# A nanobody against 3-hydroxyisobutyrate dehydrogenase, one mutant at a time

Let's begin with the surface our binder covers. It spans the largely hydrophobic side chains of several beta strands, the helices beside them, and some loops, with polar and charged groups scattered among them. It belongs to 3-hydroxyisobutyrate dehydrogenase from Enterobacteriaceae, an oxidoreductase with an NAD(P)-binding Rossmann fold.

Our target sequence, possibly just one domain: MATIAFLGLGQMGSPMANNLLQKGHSLQVFDVNTQAVDALVTQGATAAQTPAEAAASAEFIITMLPNGDIVRQVLLGEKGVCETVSSDALVIDMSDYSSLTDRCINTGITRKGINMMDAPWAERQ

Our starting nanobody: EVQLVESGGGLVQPGGSLTLSCAASGSISSFTFLAWYRQAPGKKRELVAGIIGRDMTVYMDSVKGRFTISRDNAKNSVYLQMNSLRAEDTAVYYCAAMRSRRRGSTYWGQGTLVTVSS

Computed backbone of the complex, before any changes:
């Protein structure tokens, strides 16, 4: 059992978040789509109002987001994951995005000292 | 450098089972993500199942309850038990081992073909 922040409840993210819930993990979920959030809350997740709130006390932070600009904003932007993430936590980015945006994200996460890995849902280009 | 070699693919009837094995040439304990991906004809290579960290497993929705990923660090091996196979599971299956961005290395096997057909 782990405490997981799950950011991004779209077509790929919602089924994966539900799978983790059904395996007994504690999920703190965030998406701008409140209908998707409400569905996970019905299954036992906790809604978060911001990425920072979702990441608080999380051991793992999973991002499944539509593009790298959104990943960068969610991690490094205002009320982003970096405001609350523990130094012992691991950010796992399963998003699919271009190599150019990847460099911007790398610069920001290195400066903030964040442990991040890539586990893309589909092979990136 | 670590090399990954898959085995266990083959032809199986719908409803059948297969166990895929991935043997690593070195220690797998340092990888933060160990995974099976698959590529069906005309599609991108997509994640089937993965182990994050020590024991947090994730699965694509269509294989949940049918596939089980596991690892054996002593044998430097990763496994995928596939039960209740369906025609849509037909693909080349790839083993992958990934580290955090700071540690930099991602390794892929050559793939093993699984064909589910009557």
């Amino acid at each position: 059992m782990a405490t997981i922040a799950f950011l991004g409840l779209g077509q790929m993210g919602s089924p994966m978040a539900n799978n983790l819930l059904q395996k007994g993990h504690s999920l703190q979920v965030f998406d701008v789509n409140t209908q998707a959030v409400d569905a996970l809350v019905t299954q036992g997740a906790t809604a978060a109002q911001t990425p920072a709130e979702a990441a608080a006390s999380a051991e793992f932070i999973i991002t499944m987001l539509p593009n790298g600009d959104i990943v960068r904003q969610v991690l490094l932007g205002e009320k982003g994951v970096c405001e609350t993430v523990s130094s012992d936590a691991l950010v796992i980015d399963m998003s699919d995005y271009s190599s150019l945006t990847d460099r911007c994200i790398n610069t920001g996460i290195t400066r903030k000292g964040i442990n991040m890995m890539d586990a893309p849902w589909a092979e990136r280009q | 450098e670590v090399q990954l070699v898959e085995s266990g693919g083959g032809l199986v009837q719908p409803g059948g089972s297969l166990t895929l094995s991935c043997a690593a040439s070195g220690s797998i304990s340092s990888f933060t993500f160990l995974a099976w991906y698959r590529q069906a004809p005309g599609k991108k290579r997509e994640l089937v199942a993965g182990i994050i960290g020590r024991d947090m497993t994730v699965y694509m929705d269509s294989v949940k309850g049918r596939f089980t990923i596991s690892r054996d660090n002593a044998k430097n091996s990763v496994y995928l038990q596939m039960n209740s196979l369906r025609a849509e599971d037909t693909a080349v299956y790839y083993c992958a081992a990934m580290r955090s961005r700071r540690r930099g290395s991602t390794y892929w096997g050559q793939g093993t073909l699984v064909t589910v057909s009557s």

Every structure and binding outcome here is a computed prediction, with no experimental measurement behind it. Residues are numbered sequentially along each chain, without an antibody scheme. Each mutant is made from, and compared with, the best design so far, which I call the template.

## 1. S100L/S105A

We start in the binder's CDR3, where S100 grazes target M116 and M117, and S105 has no lasting contact. There is reason to expect that S100L/S105A makes binding much stronger, and it becomes the template. The leucine rests against target N115, binder W108 reaches target E123, and A105 stays free. Leucine probably helps by burying more surface, though this pair cannot apportion the credit.

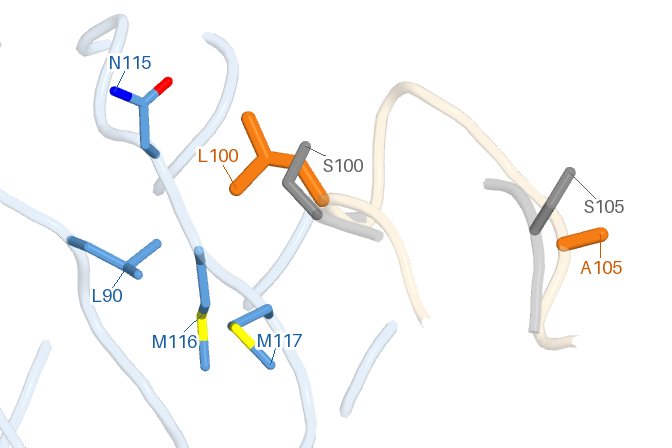
S100L/S105A near target L90, N115, M116 and M117, with old side chains gray, new ones orange and target residues blue. Here and below, any dashes link polar atoms that lie close in one sampled model; some don't hold up in repeat predictions, and the text doesn't count them.

## 2. I52L/M56T

In CDR2, I52 sits on target F60 and I92, and M56 on target I4 and F60. Here I52L/M56T sharply lowers predicted binding, so we keep the template. No reliable bound structure emerges. These target strands are hydrophobic, so reshaping one side chain while making the other shorter and more polar may spoil the fit.

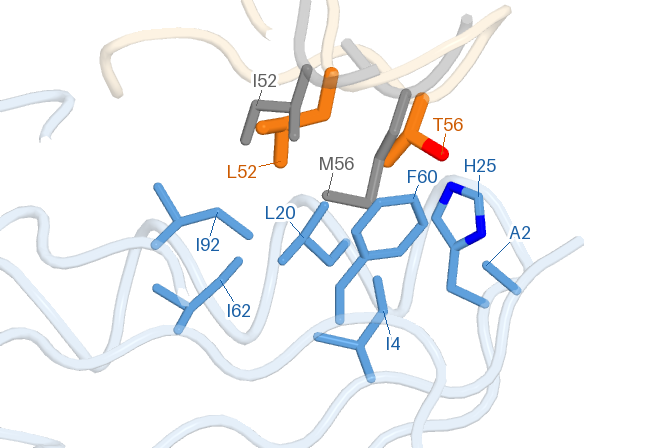
I52L/M56T among target residues including I4, F60 and I92.

## 3. T32K

Over in CDR1, T32 only brushes target M117. With T32K, modelled binding comes out about equal to the template's, and we leave it aside. The lysine skims target L90 and M117, which suggests a peripheral position with room for a long, charged side chain.

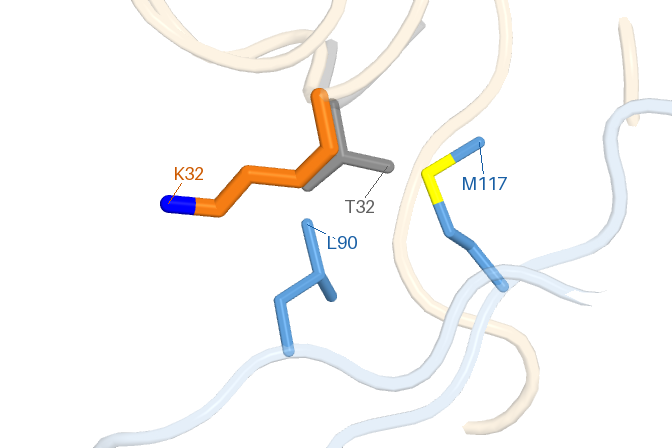
T32K beside target L90 and M117.

## 4. L100G

Back in CDR3, binder L100 leans on target N115. We can expect L100G to make binding much weaker, so leucine stays. Glycine hardly reaches target M116 and M117, and binder R102 loses its hydrogen bond to target N115, although binder M98 picks up target M117. Removing the side chain probably costs packing and loosens the loop.

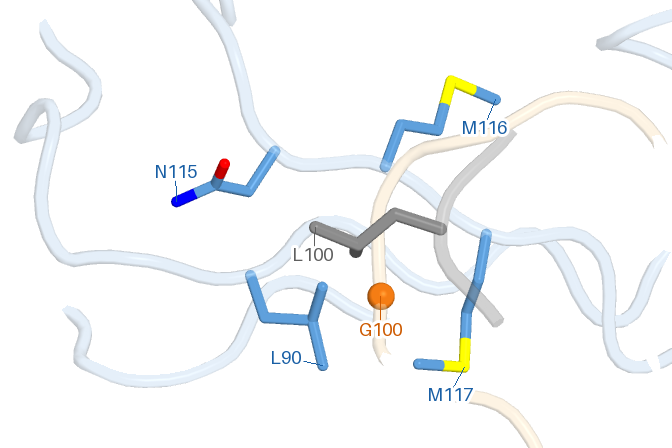
L100G with target L90, N115, M116 and M117.

## 5. F33I/R101N

CDR1's F33 covers target M117 and A119. CDR3's R101 forms salt bridges with target D102 and D118, touches target N106, and pairs backbones with target M116. Here F33I/R101N greatly lowers computed binding, and the template stands. The mutant cannot be placed on the target with confidence. It gives up both an aromatic ring and a positive charge, and either loss could be responsible.

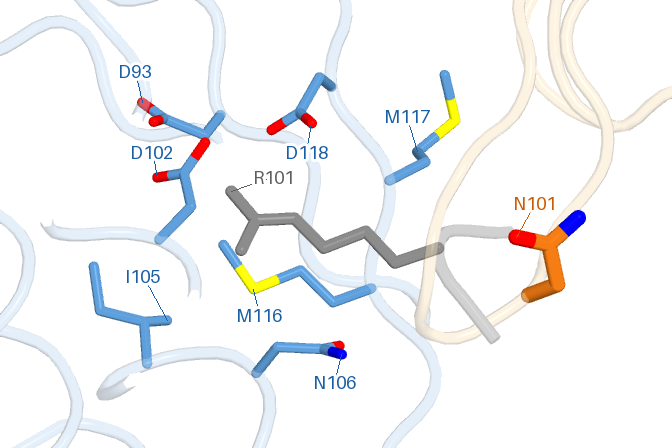
R101N, laid onto the earlier design's pose, near target D102, N106, M116 and D118.

## 6. I52V/L100I

Recall that binder I52 touches target F60 and I92, and binder L100 touches target N115. With I52V/L100I, predicted binding comes out far weaker than for the template, which we retain. Valine keeps the same partners, the new isoleucine shifts to target M116, and binder W108 loses target E123. Branching next to the backbone may reposition CDR3, or the smaller valine may fit more loosely.

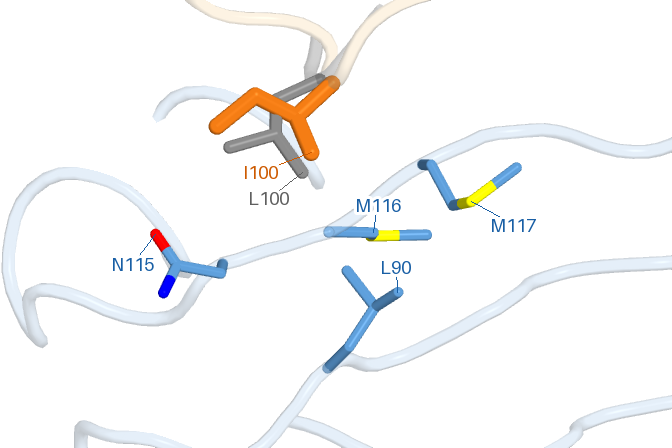
L100I beside target L90, N115, M116 and M117.

## 7. T106S

Further along CDR3, T106 makes no persistent contact with the target. There is reason to expect that T106S strengthens binding, and we carry it forward. Serine has no regular partner either, so the contacts leave this gain unexplained.

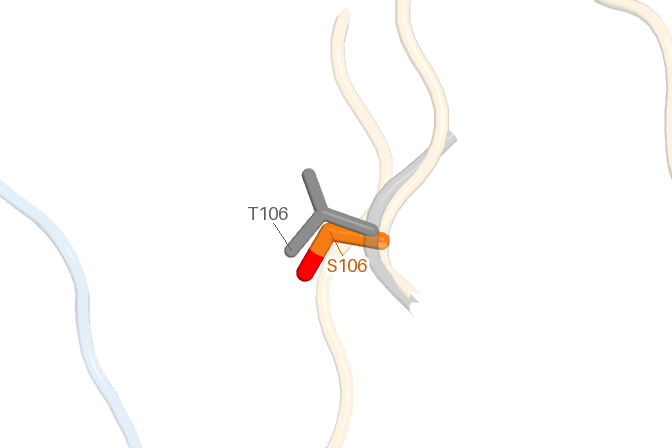
T106S, with no target residue close enough to draw.

## 8. M56I/R101I

Binder M56 lies on target I4 and F60. In this template, binder R101 hydrogen-bonds to target S99 and N106, rests on target L100 and M116, and forms a salt bridge with target D118. Here M56I/R101I lowers predicted binding, so neither replacement is adopted.

I56 keeps its partners and adds target A2. I101 retains the backbone pairing and touches target M117, but arginine's polar links vanish, and binder M98 leaves target P120. I suspect that hydrophobic contact cannot substitute for those links.

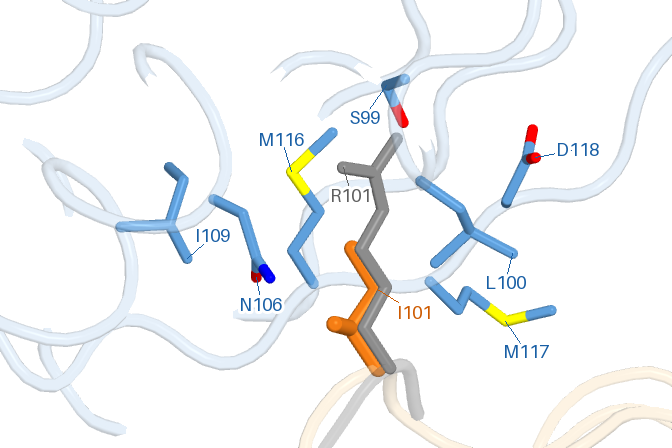
R101I among target residues including S99, N106, M116 and D118.

## 9. V58L/R101M

CDR2's V58 touches M16 on a target helix, while binder R101 holds its network around target D118. With V58L/R101M, computed binding comes out far weaker, and the template is unchanged. L58 extends to target L20 and M94, but M101 keeps only the backbone bond to target M116. Binder Y59 and M98 also lose target K23 and P120, respectively. Methionine offers length without charge or a side-chain hydrogen-bond donor, making it the likelier cause.

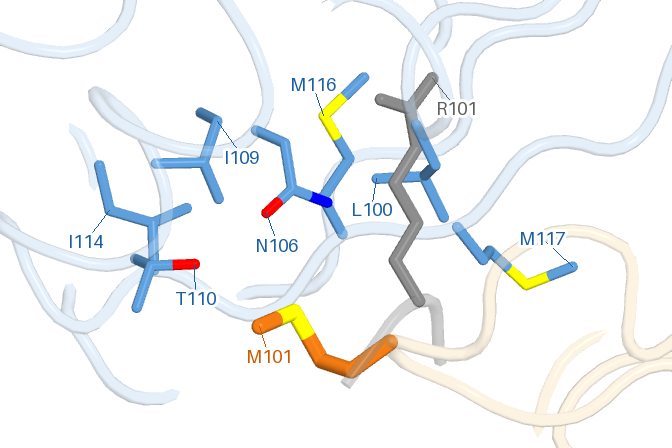
R101M near target L100, N106, I109 and M116.

## 10. L100V/R101K

Binder L100 now lies against target N115 and M116, and its neighbour R101 reaches target S99, N106 and D118. We have reason to expect much weaker binding from L100V/R101K, so we set it aside. Valine holds only target N115, lysine merely grazes target L100 and M116, and binder Y59 loses target K23. Charge alone may not replace arginine's broad, hydrogen-bonding guanidinium group, though the shorter valine could share the blame.

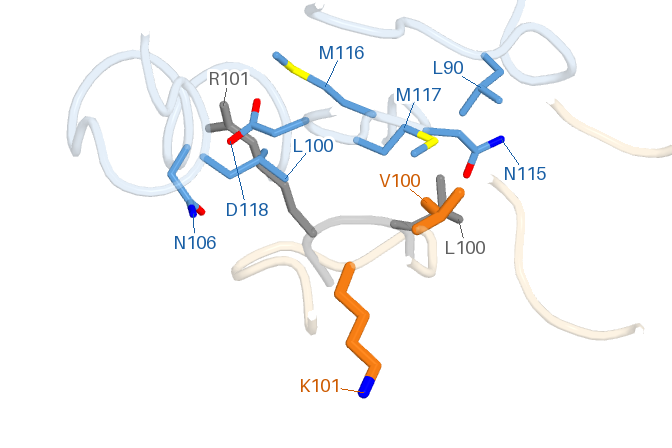
L100V/R101K with target residues including N106, N115, M116 and D118.

## 11. V58S

Let's return to binder V58 and its contact with target M16. Here V58S lowers modelled binding steeply, and we stay with the template. There is no dependable complex to inspect, but a small hydroxyl-bearing side chain is plausibly a poor partner for this greasy patch.

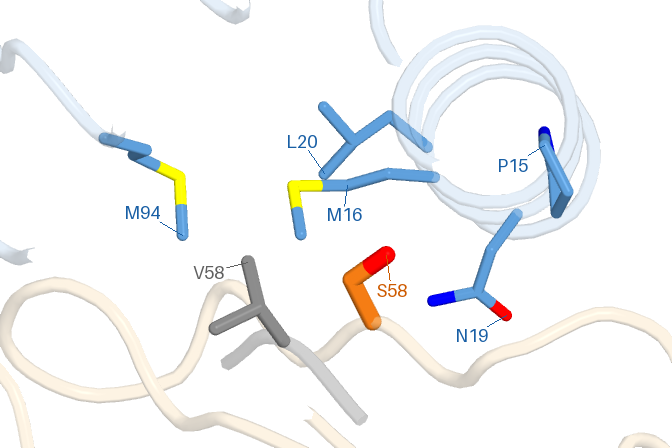
V58S near target M16, N19, L20 and M94.

## 12. T57W

Next door, binder T57 hydrogen-bonds to target K23 through both backbone and side chain. With T57W, predicted binding comes out far weaker than for the template, so threonine stays. Tryptophan makes neither bond and scarcely meets target L20. Binder Y59, D61 and M98 lose target K23, P15 and P120, respectively. The bulky ring seems to remove a polar anchor and disturb the wider interface.

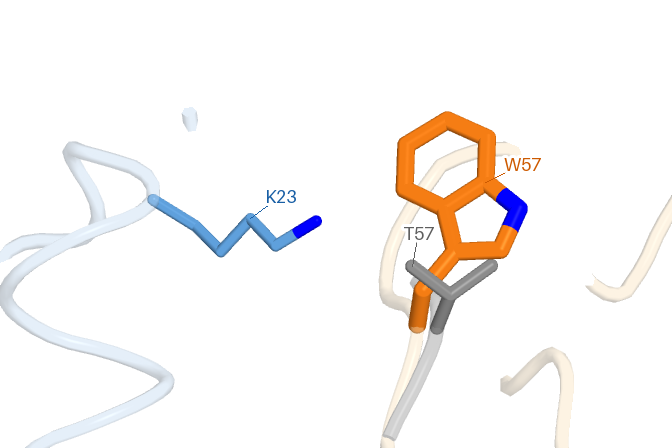
T57W beside target K23.

## 13. V58L/Y59T

Still in CDR2, V58 meets target M16, and Y59 lies along target K23. There is reason to expect that V58L/Y59T makes binding stronger, and this is our new template. L58 spans target M16, L20 and M94, while T59's backbone hydrogen-bonds to target N19. Binder K64 also bonds to that asparagine, and binder M60 reaches target M16. Fuller hydrophobic packing and new polar links to the helix may both contribute.

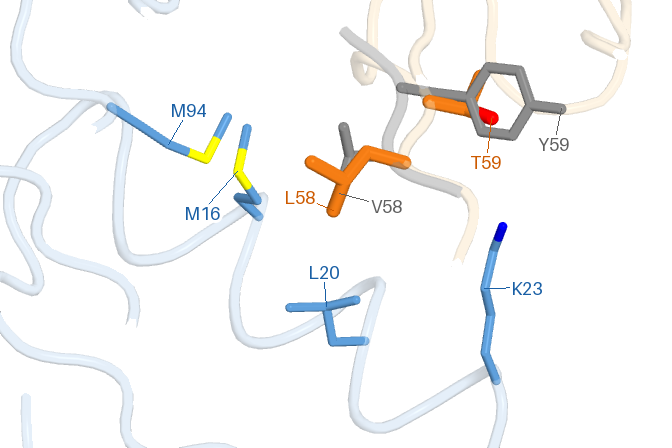
V58L/Y59T with target M16, L20, K23 and M94.

## 14. T57Q/L100F

Now take binder T57, bonded to target K23, together with binder L100, on target N115 and M116. Here T57Q/L100F greatly lowers predicted binding, and the template holds. Glutamine only brushes target L20 and K23, while phenylalanine trades target M116 for L90. Binder K64 loses its bond to target N19, binder R101 its bond to target S99's backbone, and binder M98 its contact with target P120. Either larger side chain might push the binder out of register.

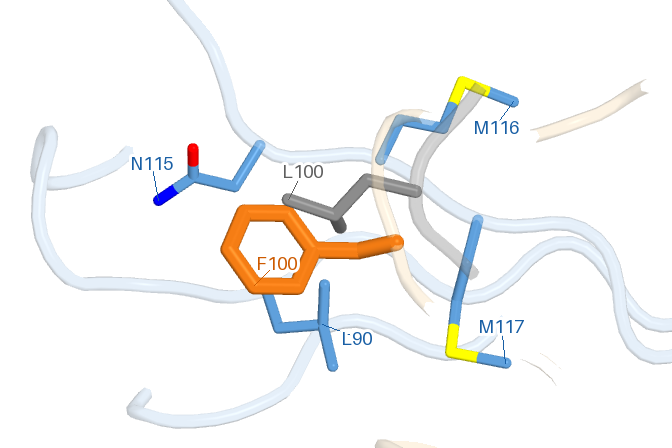
L100F beside target L90, N115, M116 and M117.

## 15. F33P/L58F

Binder F33 sits over target M117 and A119, and binder L58 over target M16, L20 and M94. With F33P/L58F, computed binding comes out far weaker than for the template, and we drop both. No convincing bound arrangement appears. Proline removes the aromatic surface and constrains the backbone, while phenylalanine may crowd the helix, but we cannot separate those effects.

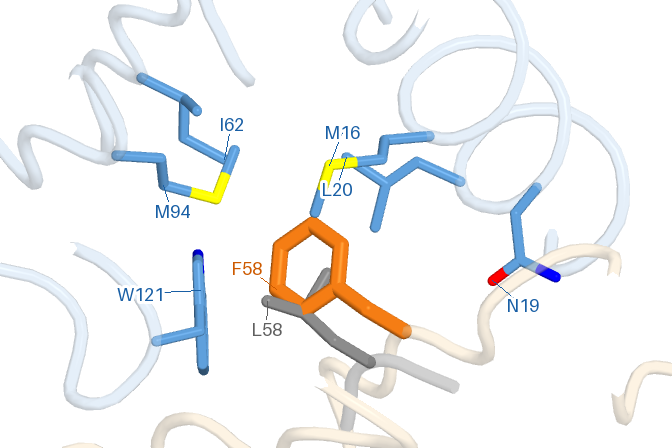
L58F among target residues including M16, L20, M94 and W121.

## 16. F33Y/L58F

We stay with binder F33 and L58, on their patches around target M117 and M16. We can expect F33Y/L58F to make binding much weaker, so the template remains. Tyrosine keeps target M117 and A119, but F58 loses target L20. The hydrogen bonds from binder T57 to target K23 and binder K64 to target N19 disappear too. Losses clustered on that helix point toward the rigid ring at 58, without clearing the tyrosine.

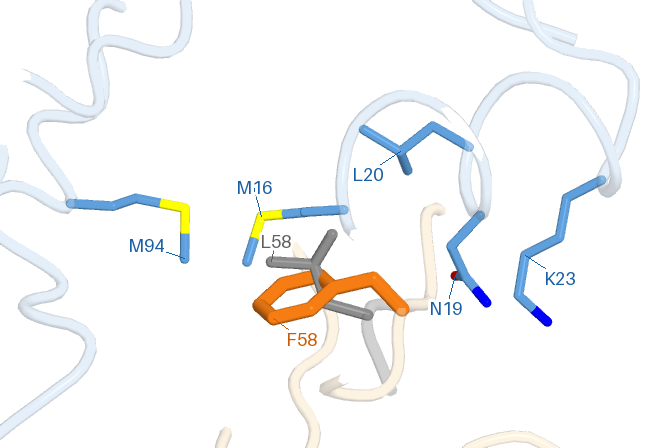
L58F with target M16, N19, L20, K23 and M94.

## 17. T32K/M56I

Binder T32 lightly touches target L90 and M117, and binder M56 now contacts target I4, H25 and F60. Here T32K/M56I raises predicted binding, and we keep both. K32 settles on target L90, and I56 on target A2, H25 and F60. Binder F33 gains target I92, binder L58 takes over target N19 from binder K64, and binder M98 moves from target P120 to A119.

The binder may sit more snugly on the strands. T32K alone is about neutral in an earlier template, which hints at a role for isoleucine, though the two could cooperate.

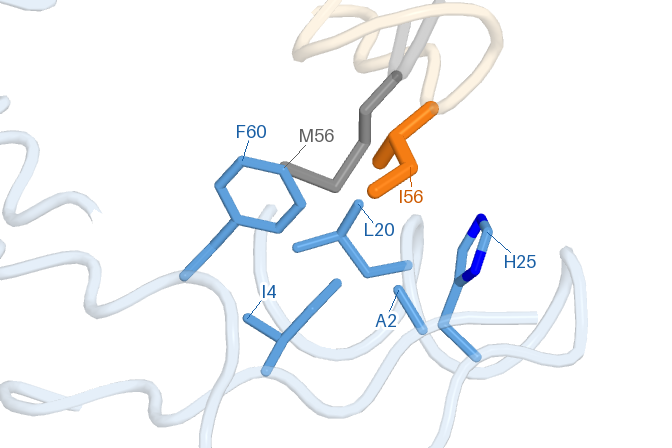
M56I near target A2, I4, H25 and F60.

## What the predictions favor

The best design of this series carries T32K/M56I/V58L/Y59T/S100L/S105A/T106S. It has a confidently modelled interface and is predicted to bind far better than the start.

Its sequence: EVQLVESGGGLVQPGGSLTLSCAASGSISSFKFLAWYRQAPGKKRELVAGIIGRDITLTMDSVKGRFTISRDNAKNSVYLQMNSLRAEDTAVYYCAAMRLRRRGASYWGQGTLVTVSS

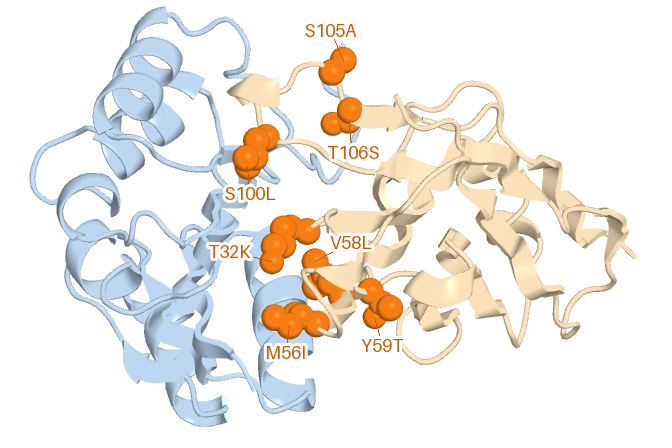
The whole final complex, target pale blue and binder pale orange, with side chains that differ from the start as orange spheres.

So what does this target want? The predictions favor a fitted hydrophobic core, with the binder's aromatic F33 and aliphatic I52 and I56 over the strands, and L58 against target M16, L20 and M94. Beside that core, they favor small hydrogen-bonding residues, binder T57 and T59, facing target K23 and N19.

In CDR3, they favor leucine at 100 and arginine at 101, which combines backbone pairing, hydrogen bonds and a salt bridge to target D118. The framework takes part as well: binder Y37, R45 and L47, never varied here, bond to the backbone of target P120, E123 and W121.

The clearest things to avoid, each predicted to weaken binding on its own, are glycine at binder position 100, serine at 58 and tryptophan at 57. More tentatively, because the evidence comes from paired replacements, the predictions argue against replacing binder F33, I52 or R101, putting a ring at 58 or 100, or using valine or isoleucine at 100. On this surface, a side chain appears to need a matching shape as well as matching chemistry.